A tryptophan, the only one in the site, marks one end of a largely helical, hydrophobic surface on our target, a DNA-binding IclR family transcriptional regulator from Burkholderiales.

Target sequence: MSASSDKALSAPIRKSCDLFRLLAGHVVLGLAPGEIAKGLDVSPSWVSVNLPALAAETGFVEQVPGTNRWRLGPALARIGITVATELNAARQNLDELSRRYATPL

Our starting design, a three-helix minibinder of 76 residues: MSRRERLRKRLREVAERADEAVRKYIETGDEKAIEEFLKEVEKEAGGDSVEGFILIFAAVAFIGVLATIYSLLSSS

Here is the predicted structure of the unmutated complex.
């Protein structure tokens, strides 16, 4: 029996969201191709074809230097870290962060 | 004209359409603008191609980034 969320996401959109989520959890050390394939439920060859092409054409992902691991590219990784940091701080220290950037709350 | 140049043009078009969809969502609260945009990109991408995946992933990423930025900017 299918989940009631069939209408929400097609398989290609679901893979894109899952890839983003997977890499957002590992923004510094990244993930090995086998870990990505397992996490997306795709073949290793899918990863070896699609991730290099995505990196080459967009820069939204990159290989960690000196390794075969993949992570979000600088722009996406920076935004992901910023969002995670602000959400974690929202309950506790939003005022301090806002004063630092001269944005009163 | 190279394949890479065509893809970059398509990516710029996706970014512009994502911006429009996110602005509509922020102004109206209606998620339909984002859903329709993603479905359109998926149809234009066509199946299992590598370029199709690149376009769909880019659309998802643009939505996430722009929604975050505009949410922060619209705090007044």
């Amino acid at each position: 029996m299918s989940a009631s969320s069939d209408k929400a996401l097609s398989a290609p959109i679901r893979k894109s969201c899952d890839l983003f989520r997977l890499l957002a959890g590992h923004v510094v050390l990244g993930l090995a191709p086998g870990e990505i394939a397992k996490g997306l439920d795709v073949s290793p060859s899918w990863v070896s074809v699609n991730l290099p092409a995505l990196a080459a054409e967009t820069g939204f992902v990159e290989q960690v230097p000196g390794t075969n691991r993949w992570r979000l590219g600088p722009a996406l990784a920076r935004i992901g870290i910023t969002v995670a940091t602000e959400l974690n701080a929202a309950r506790q220290n939003l005022d301090e962060l806002s004063r630092r950037y001269a944005t009163p709350l | 004209m190279s394949r890479r140049e065509r893809l970059r043009k398509r990516l710029r078009e996706v970014a512009e359409r994502a911006d429009e969809a996110v602005r509509k969502y922020i102004e109206t609260g209606d998620e339909k603008a984002i859903e329709e945009f993603l479905k359109e990109v998926e149809k234009e991408a066509g199946g299992d191609s590598v370029e199709g995946f690149i376009l769909i992933f880019a659309a998802v990423a643009f939505i996430g980034v722009l929604a975050t930025i505009y949410s922060l900017l619209s705090s007044s």

All structures here are computed, and every effect on binding is an estimate that no experiment has checked. Each candidate makes substitutions in the parent sequence, the best binder design so far.

## Candidate 1

Q: Are Glu42 to Arg and Ala61 to Gly bad news for binding?

A: Yes, predicted binding suffers greatly. Glu42, on binder helix 2, hydrogen-bonds to target Ser10 and rests against target Ile13; Ala61, on helix 3, meets target Phe60. The variant has no reliable placement, perhaps because the charge is reversed or because glycine loosens the helix.

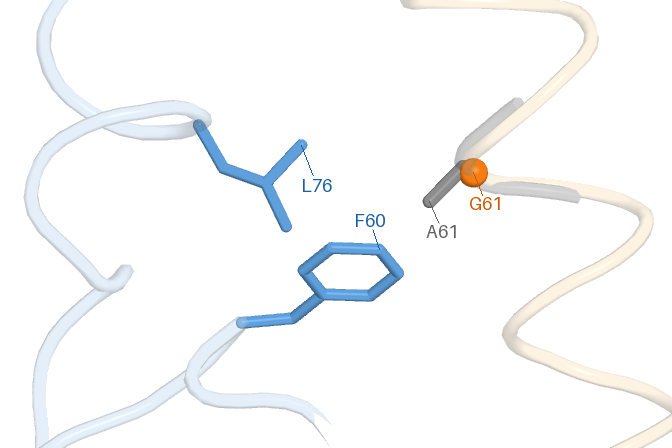
Ala61 to Gly, overlaid on the parent's pose, with the old side chain gray, the new residue orange and target Phe60 and Leu76 blue. Only one of the repeated predictions is pictured each time, with dashes for its possible hydrogen bonds; the description keeps to bonds found in a majority of the models.

## Candidate 2

Q: With Glu42 to Ala and Ser71 to Lys, should we expect to keep, gain or lose binding?

A: Expect a large loss. No convincing complex emerges. Alanine's side chain cannot hydrogen-bond to target Ser10, and binder Ser71 has no consistent contact to lose, so suspicion falls on position 42, without proof.

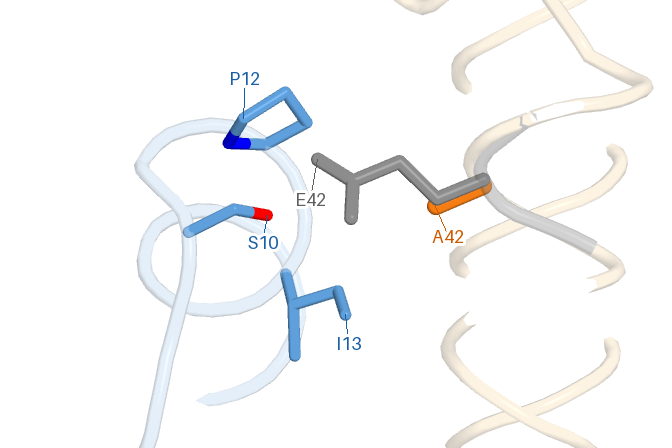
Glu42 to Ala, overlaid near target Ser10, Pro12 and Ile13.

## Candidate 3

Q: Is the variant with Ile54 to Met and Ile56 to Val worse at binding than the parent sequence?

A: Yes, it is predicted to be far worse, and its placement is uncertain. On binder helix 3, Ile54 fits against target Ala53, Leu54 and Glu57, and Ile56 against target Pro12 and Ile13. Flexible methionine or shorter valine may fill these spaces poorly.

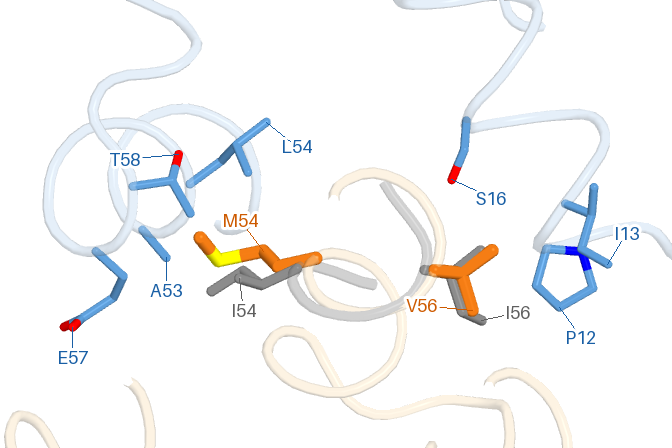
Ile54 to Met and Ile56 to Val, overlaid near target Pro12, Ile13, Leu54 and Glu57.

## Candidate 4

Q: Frankly, do Lys39 to Phe and Ala58 to Ser spell trouble?

A: No, good news: predicted binding rises. Binder Lys39 has no lasting contact, whereas phenylalanine grazes target Ile13. Ser58 sits against target Phe60, which alanine only brushes, and binder Glu42 gains target Pro12. Closer packing at either position may explain the gain, and both substitutions enter the parent sequence.

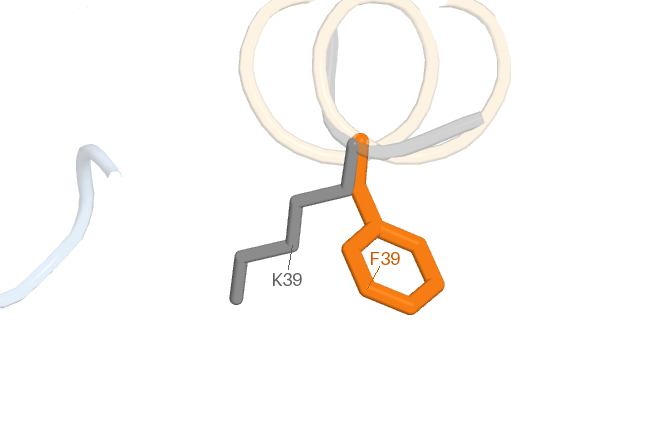
Lys39 to Phe, with the old binder overlaid on the new pose and no target residue near enough to draw.

## Candidate 5

Q: Do Glu35 to Val and Glu42 to Tyr keep, gain or lose binding?

A: They are expected to lose it heavily. In the parent sequence, Glu35 touches target Ala8 and Glu42 bonds to target Ser10. The variant cannot be placed reliably; losing two carboxylates may unsettle helix 2 beside this target loop.

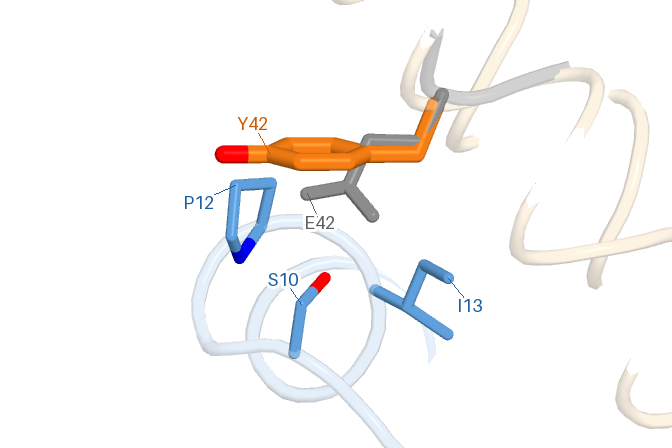
Glu42 to Tyr, overlaid near target Ser10, Pro12 and Ile13.

## Candidate 6

Q: Is Lys32 to Glu worse at binding than the parent sequence?

A: No, it is predicted to be about equivalent. Neither side chain at this helix 2 position steadily engages the target. Binder Arg4 gains a hydrogen bond to the backbone of target Ala56, to no clear benefit, and Lys32 stays.

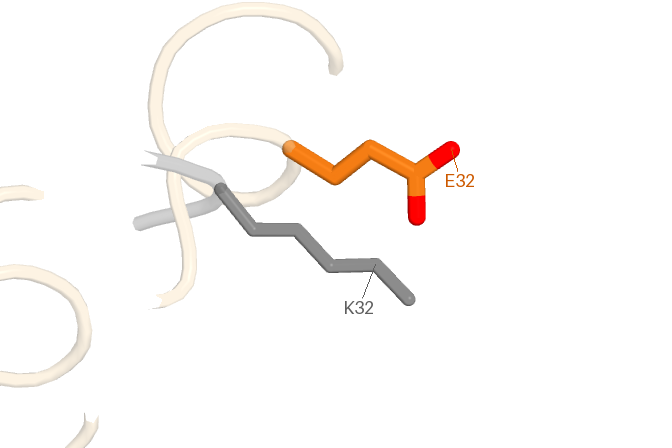
Lys32 to Glu, with no target residue near enough to draw.

## Candidate 7

Q: Are Ile54 to Val and Leu73 to Val bad news?

A: Yes, modelled binding suffers badly. Val54 no longer reaches target Glu57, Val73 only skims target Leu87, and binder Phe53 loses target Leu54. Shorter side chains appear to thin the packing at both ends of helix 3.

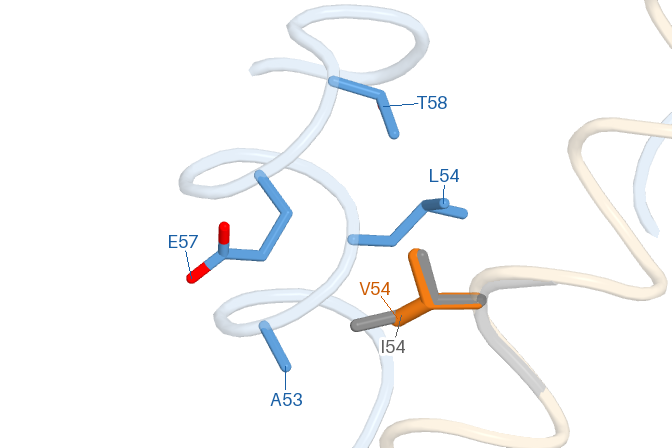
Ile54 to Val beside target Ala53, Leu54, Glu57 and Thr58.

## Candidate 8

Q: Would you expect Ile69 to Val to keep, gain or lose binding?

A: A gain is predicted. On helix 3, valine retains target Gly80 and Val83 and adds target Ala84. The backbone of binder Leu73 gains a hydrogen bond to target Arg91, though binder Glu42 loses target Pro12. A smaller side chain facing glycine and alanine may let the helices approach more closely. Val69 is carried forward.

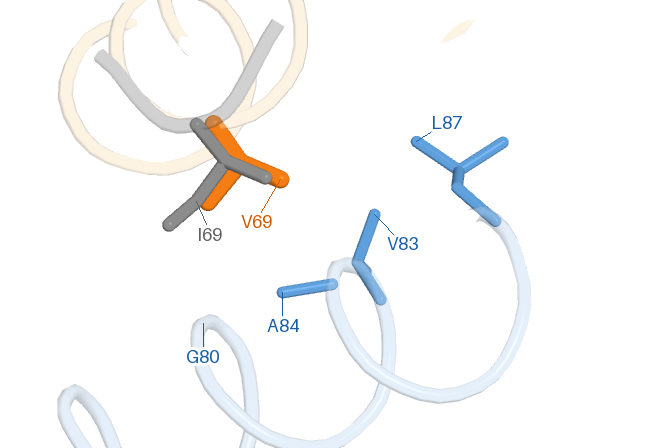
Ile69 to Val beside target Gly80, Val83, Ala84 and Leu87.

## Candidate 9

Q: Do Ala33 to Ile and Phe62 to Leu make a worse binder than the parent sequence?

A: No, a better one is predicted. Position 33 has no steady target contact either way, and Leu62 meets target Phe60 and Ile79 just as phenylalanine does. Binder Leu11 gains target Thr58 and binder Phe57 gains target Val61, while binder Phe57 and Ala61 lose target Phe60, and binder Val65 loses target Ile79. These mixed shifts offer no clear explanation. Both substitutions are kept.

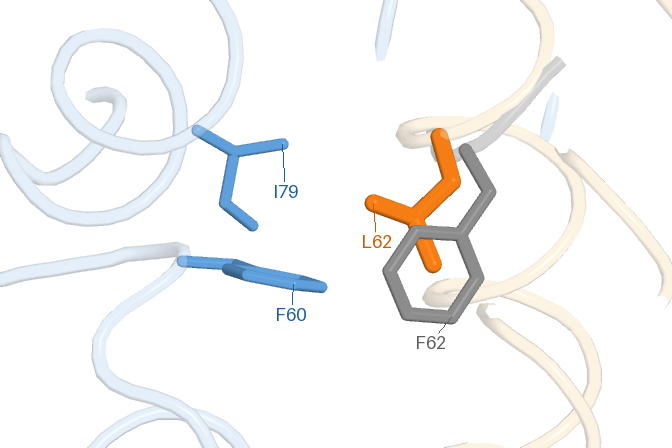
Phe62 to Leu beside target Phe60 and Ile79.

## Candidate 10

Q: Honestly, do Arg4 to His and Glu42 to Phe hurt binding?

A: Yes, predicted binding drops steeply, leaving no trustworthy pose. Arg4, on binder helix 1, forms a salt bridge with target Glu57 that shorter, mostly neutral histidine is unlikely to match. Phenylalanine's ring cannot replace the hydrogen bond to target Ser10.

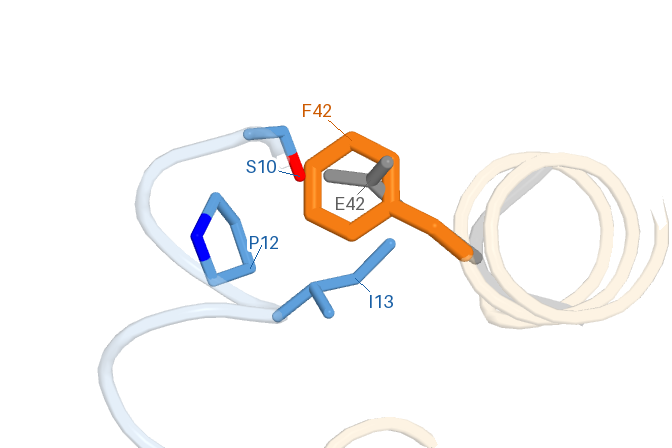
Glu42 to Phe, overlaid near target Ser10, Pro12 and Ile13.

## Candidate 11

Q: Does Ile54 to Val alone keep, gain or lose binding?

A: It is expected to lose binding. Again Val54 misses target Glu57 and binder Phe53 loses target Leu54; a new hydrogen bond from binder Ser76 to target Arg91 does not compensate. Isoleucine's extra carbon seems to support both its own packing and its neighbour's.

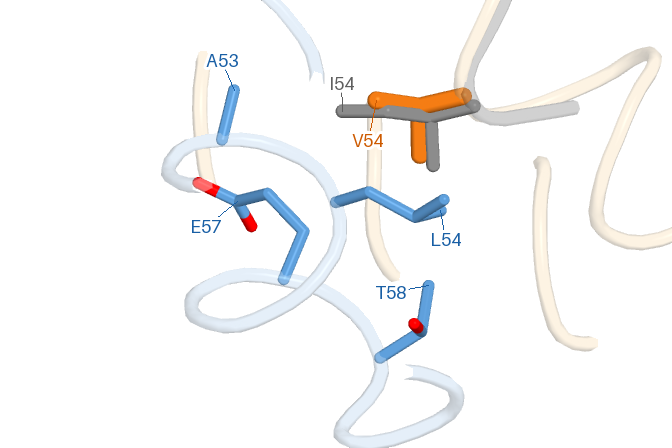
Ile54 to Val among target Ala53, Leu54, Glu57 and Thr58.

## Candidate 12

Q: Is the variant with Phe53 to Met and Phe57 to Val worse than the parent sequence?

A: Yes, its computed binding is far worse, with no dependable placement. Binder Phe53 nestles among target Leu19, Trp46, Asn50 and Leu54. Binder Phe57 contacts target Ser16, Leu19, Phe20, Leu54 and Val61, with a backbone hydrogen bond to that serine. Removing both rings probably leaves this hydrophobic patch underfilled.

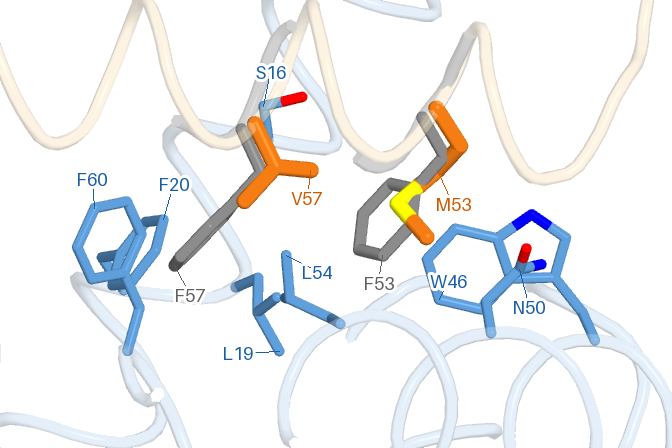
Phe53 to Met and Phe57 to Val near target Leu19, Phe20, Trp46 and Leu54.

## Candidate 13

Q: Are Leu11 to Arg and Phe57 to Met bad news for binding?

A: Yes, predicted binding falls sharply, and the pose is unresolved. Arginine puts a charge where binder Leu11 leans on target Thr58, while methionine lacks the broad ring that meets target Leu19 and Phe20. Either could be responsible.

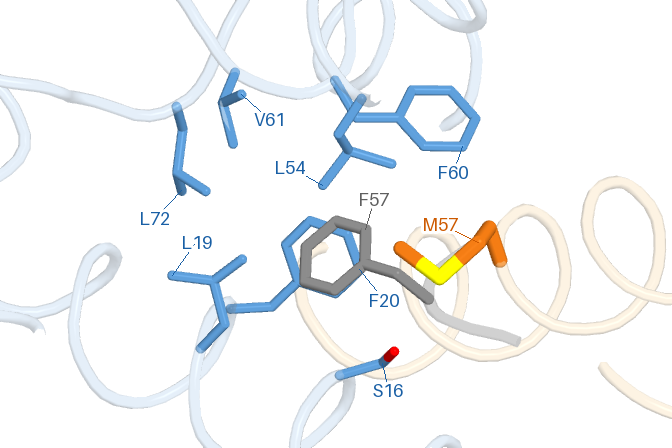
Phe57 to Met near target Ser16, Leu19, Phe20, Leu54 and Val61.

## Candidate 14

Q: What of Phe53 to Met with Ile56 to Met: is binding kept, gained or lost?

A: A large loss is expected, with no settled complex. Methionine is still hydrophobic, which suggests that shape matters: the ring against target Trp46, the branched chain against target Pro12 and Ile13, or both.

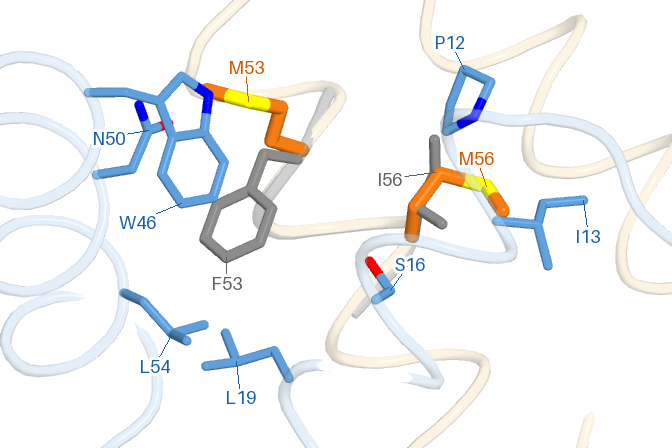
Phe53 to Met and Ile56 to Met, overlaid near target Pro12, Ile13, Leu19 and Trp46.

## Candidate 15

Q: Do Leu7 to Gln and Leu73 to Phe leave binding worse than in the parent sequence?

A: No, predicted binding is roughly equivalent. Phe73 keeps target Ala84 and Leu87 and adds target Asn88 and Arg91. However, Gln7 only grazes target Glu57, where leucine sits snugly, and binder Arg4 loses its salt bridge. Gains and losses may cancel; neither substitution is adopted.

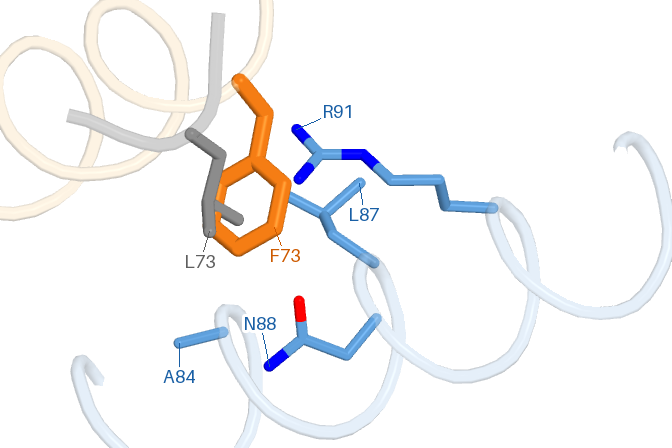
Leu73 to Phe beside target Ala84, Leu87, Asn88 and Arg91.

## Candidate 16

Q: Is Lys32 to Glu bad news in the current parent sequence?

A: No, the prediction is neutral news. Again neither residue holds a target contact, which may be why reversing the charge matters little. Lys32 remains.

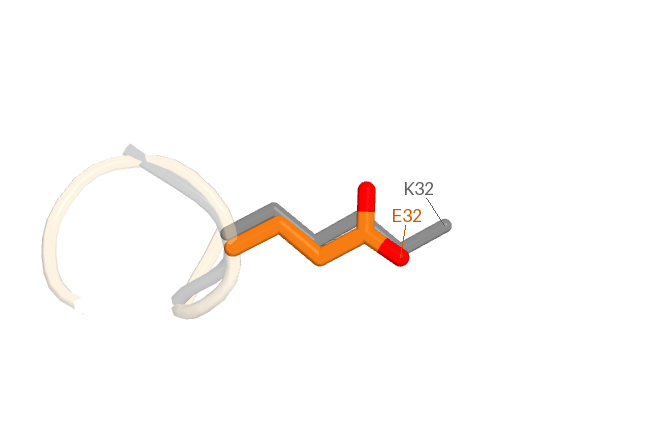
Lys32 to Glu, with no target residue within drawing range.

## Candidate 17

Q: Should Ile54 to Leu and Phe57 to Leu keep, gain or lose binding?

A: They are predicted to lose a great deal, and no reliable pose appears. One moves the branch point beside target Ala53, Leu54 and Glu57; the other removes the ring beside target Phe20. Hydrophobicity alone again seems insufficient.

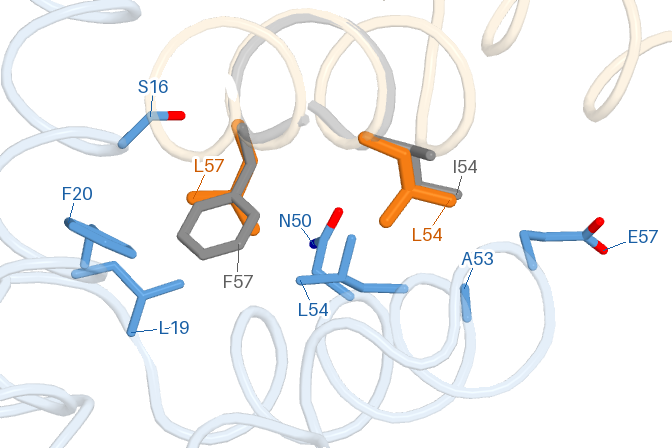
Ile54 to Leu and Phe57 to Leu, overlaid near target Leu19, Phe20, Leu54 and Glu57.

## Candidate 18

Q: Is the variant with Glu42 to Asp and Ile56 to Phe worse than the parent sequence?

A: Yes, modelled binding is far worse, and the placement is doubtful. Both original residues lie against target Pro12 and Ile13. Aspartate keeps the charge but may fall short of target Ser10, while phenylalanine may crowd the shared patch.

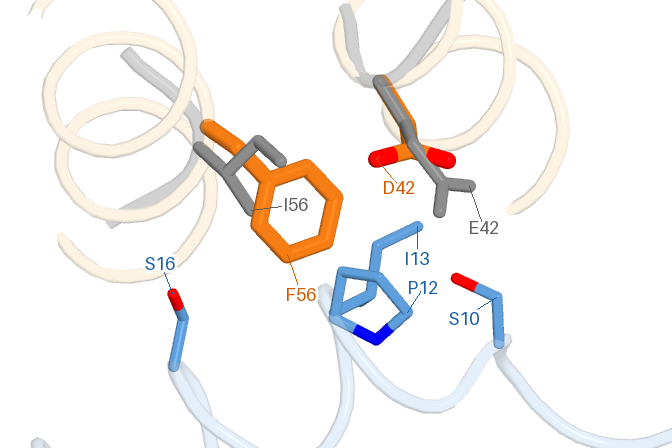
Glu42 to Asp and Ile56 to Phe, overlaid near target Ser10, Pro12, Ile13 and Ser16.

## What this target wants

The best design is candidate 9, predicted to bind far better than the start. It carries Ala33 to Ile, Lys39 to Phe, Ala58 to Ser, Phe62 to Leu and Ile69 to Val.

Final sequence: MSRRERLRKRLREVAERADEAVRKYIETGDEKIIEEFLFEVEKEAGGDSVEGFILIFSAVALIGVLATVYSLLSSS

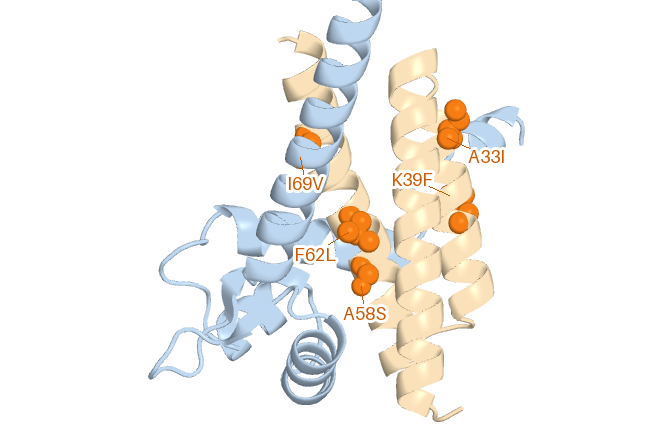
The final complex, with the target pale blue, the binder pale orange and substituted side chains as orange spheres.

The predictions favor a closely fitted, hydrophobic helix 3. Aromatic binder Phe53 and Phe57 cover the patch around target Leu19, Phe20, Trp46 and Leu54, flanked by branched binder Ile54 and Ile56, while compact Val69 faces target Gly80 and Ala84. Only the preferences for Ile54 over valine and Val69 over isoleucine come from single substitutions; the rest are inferred from pairs.

Around this core, the predictions favor binder Glu42 reaching target Ser10, and the best design keeps binder Arg4 paired with target Glu57 and binder Leu11 against target Thr58. Binder position 32 tolerates either charge. The changes to avoid, on this evidence, are replacing Glu42, removing the two central rings and reshaping the neighbouring isoleucines, even with residues that look conservative.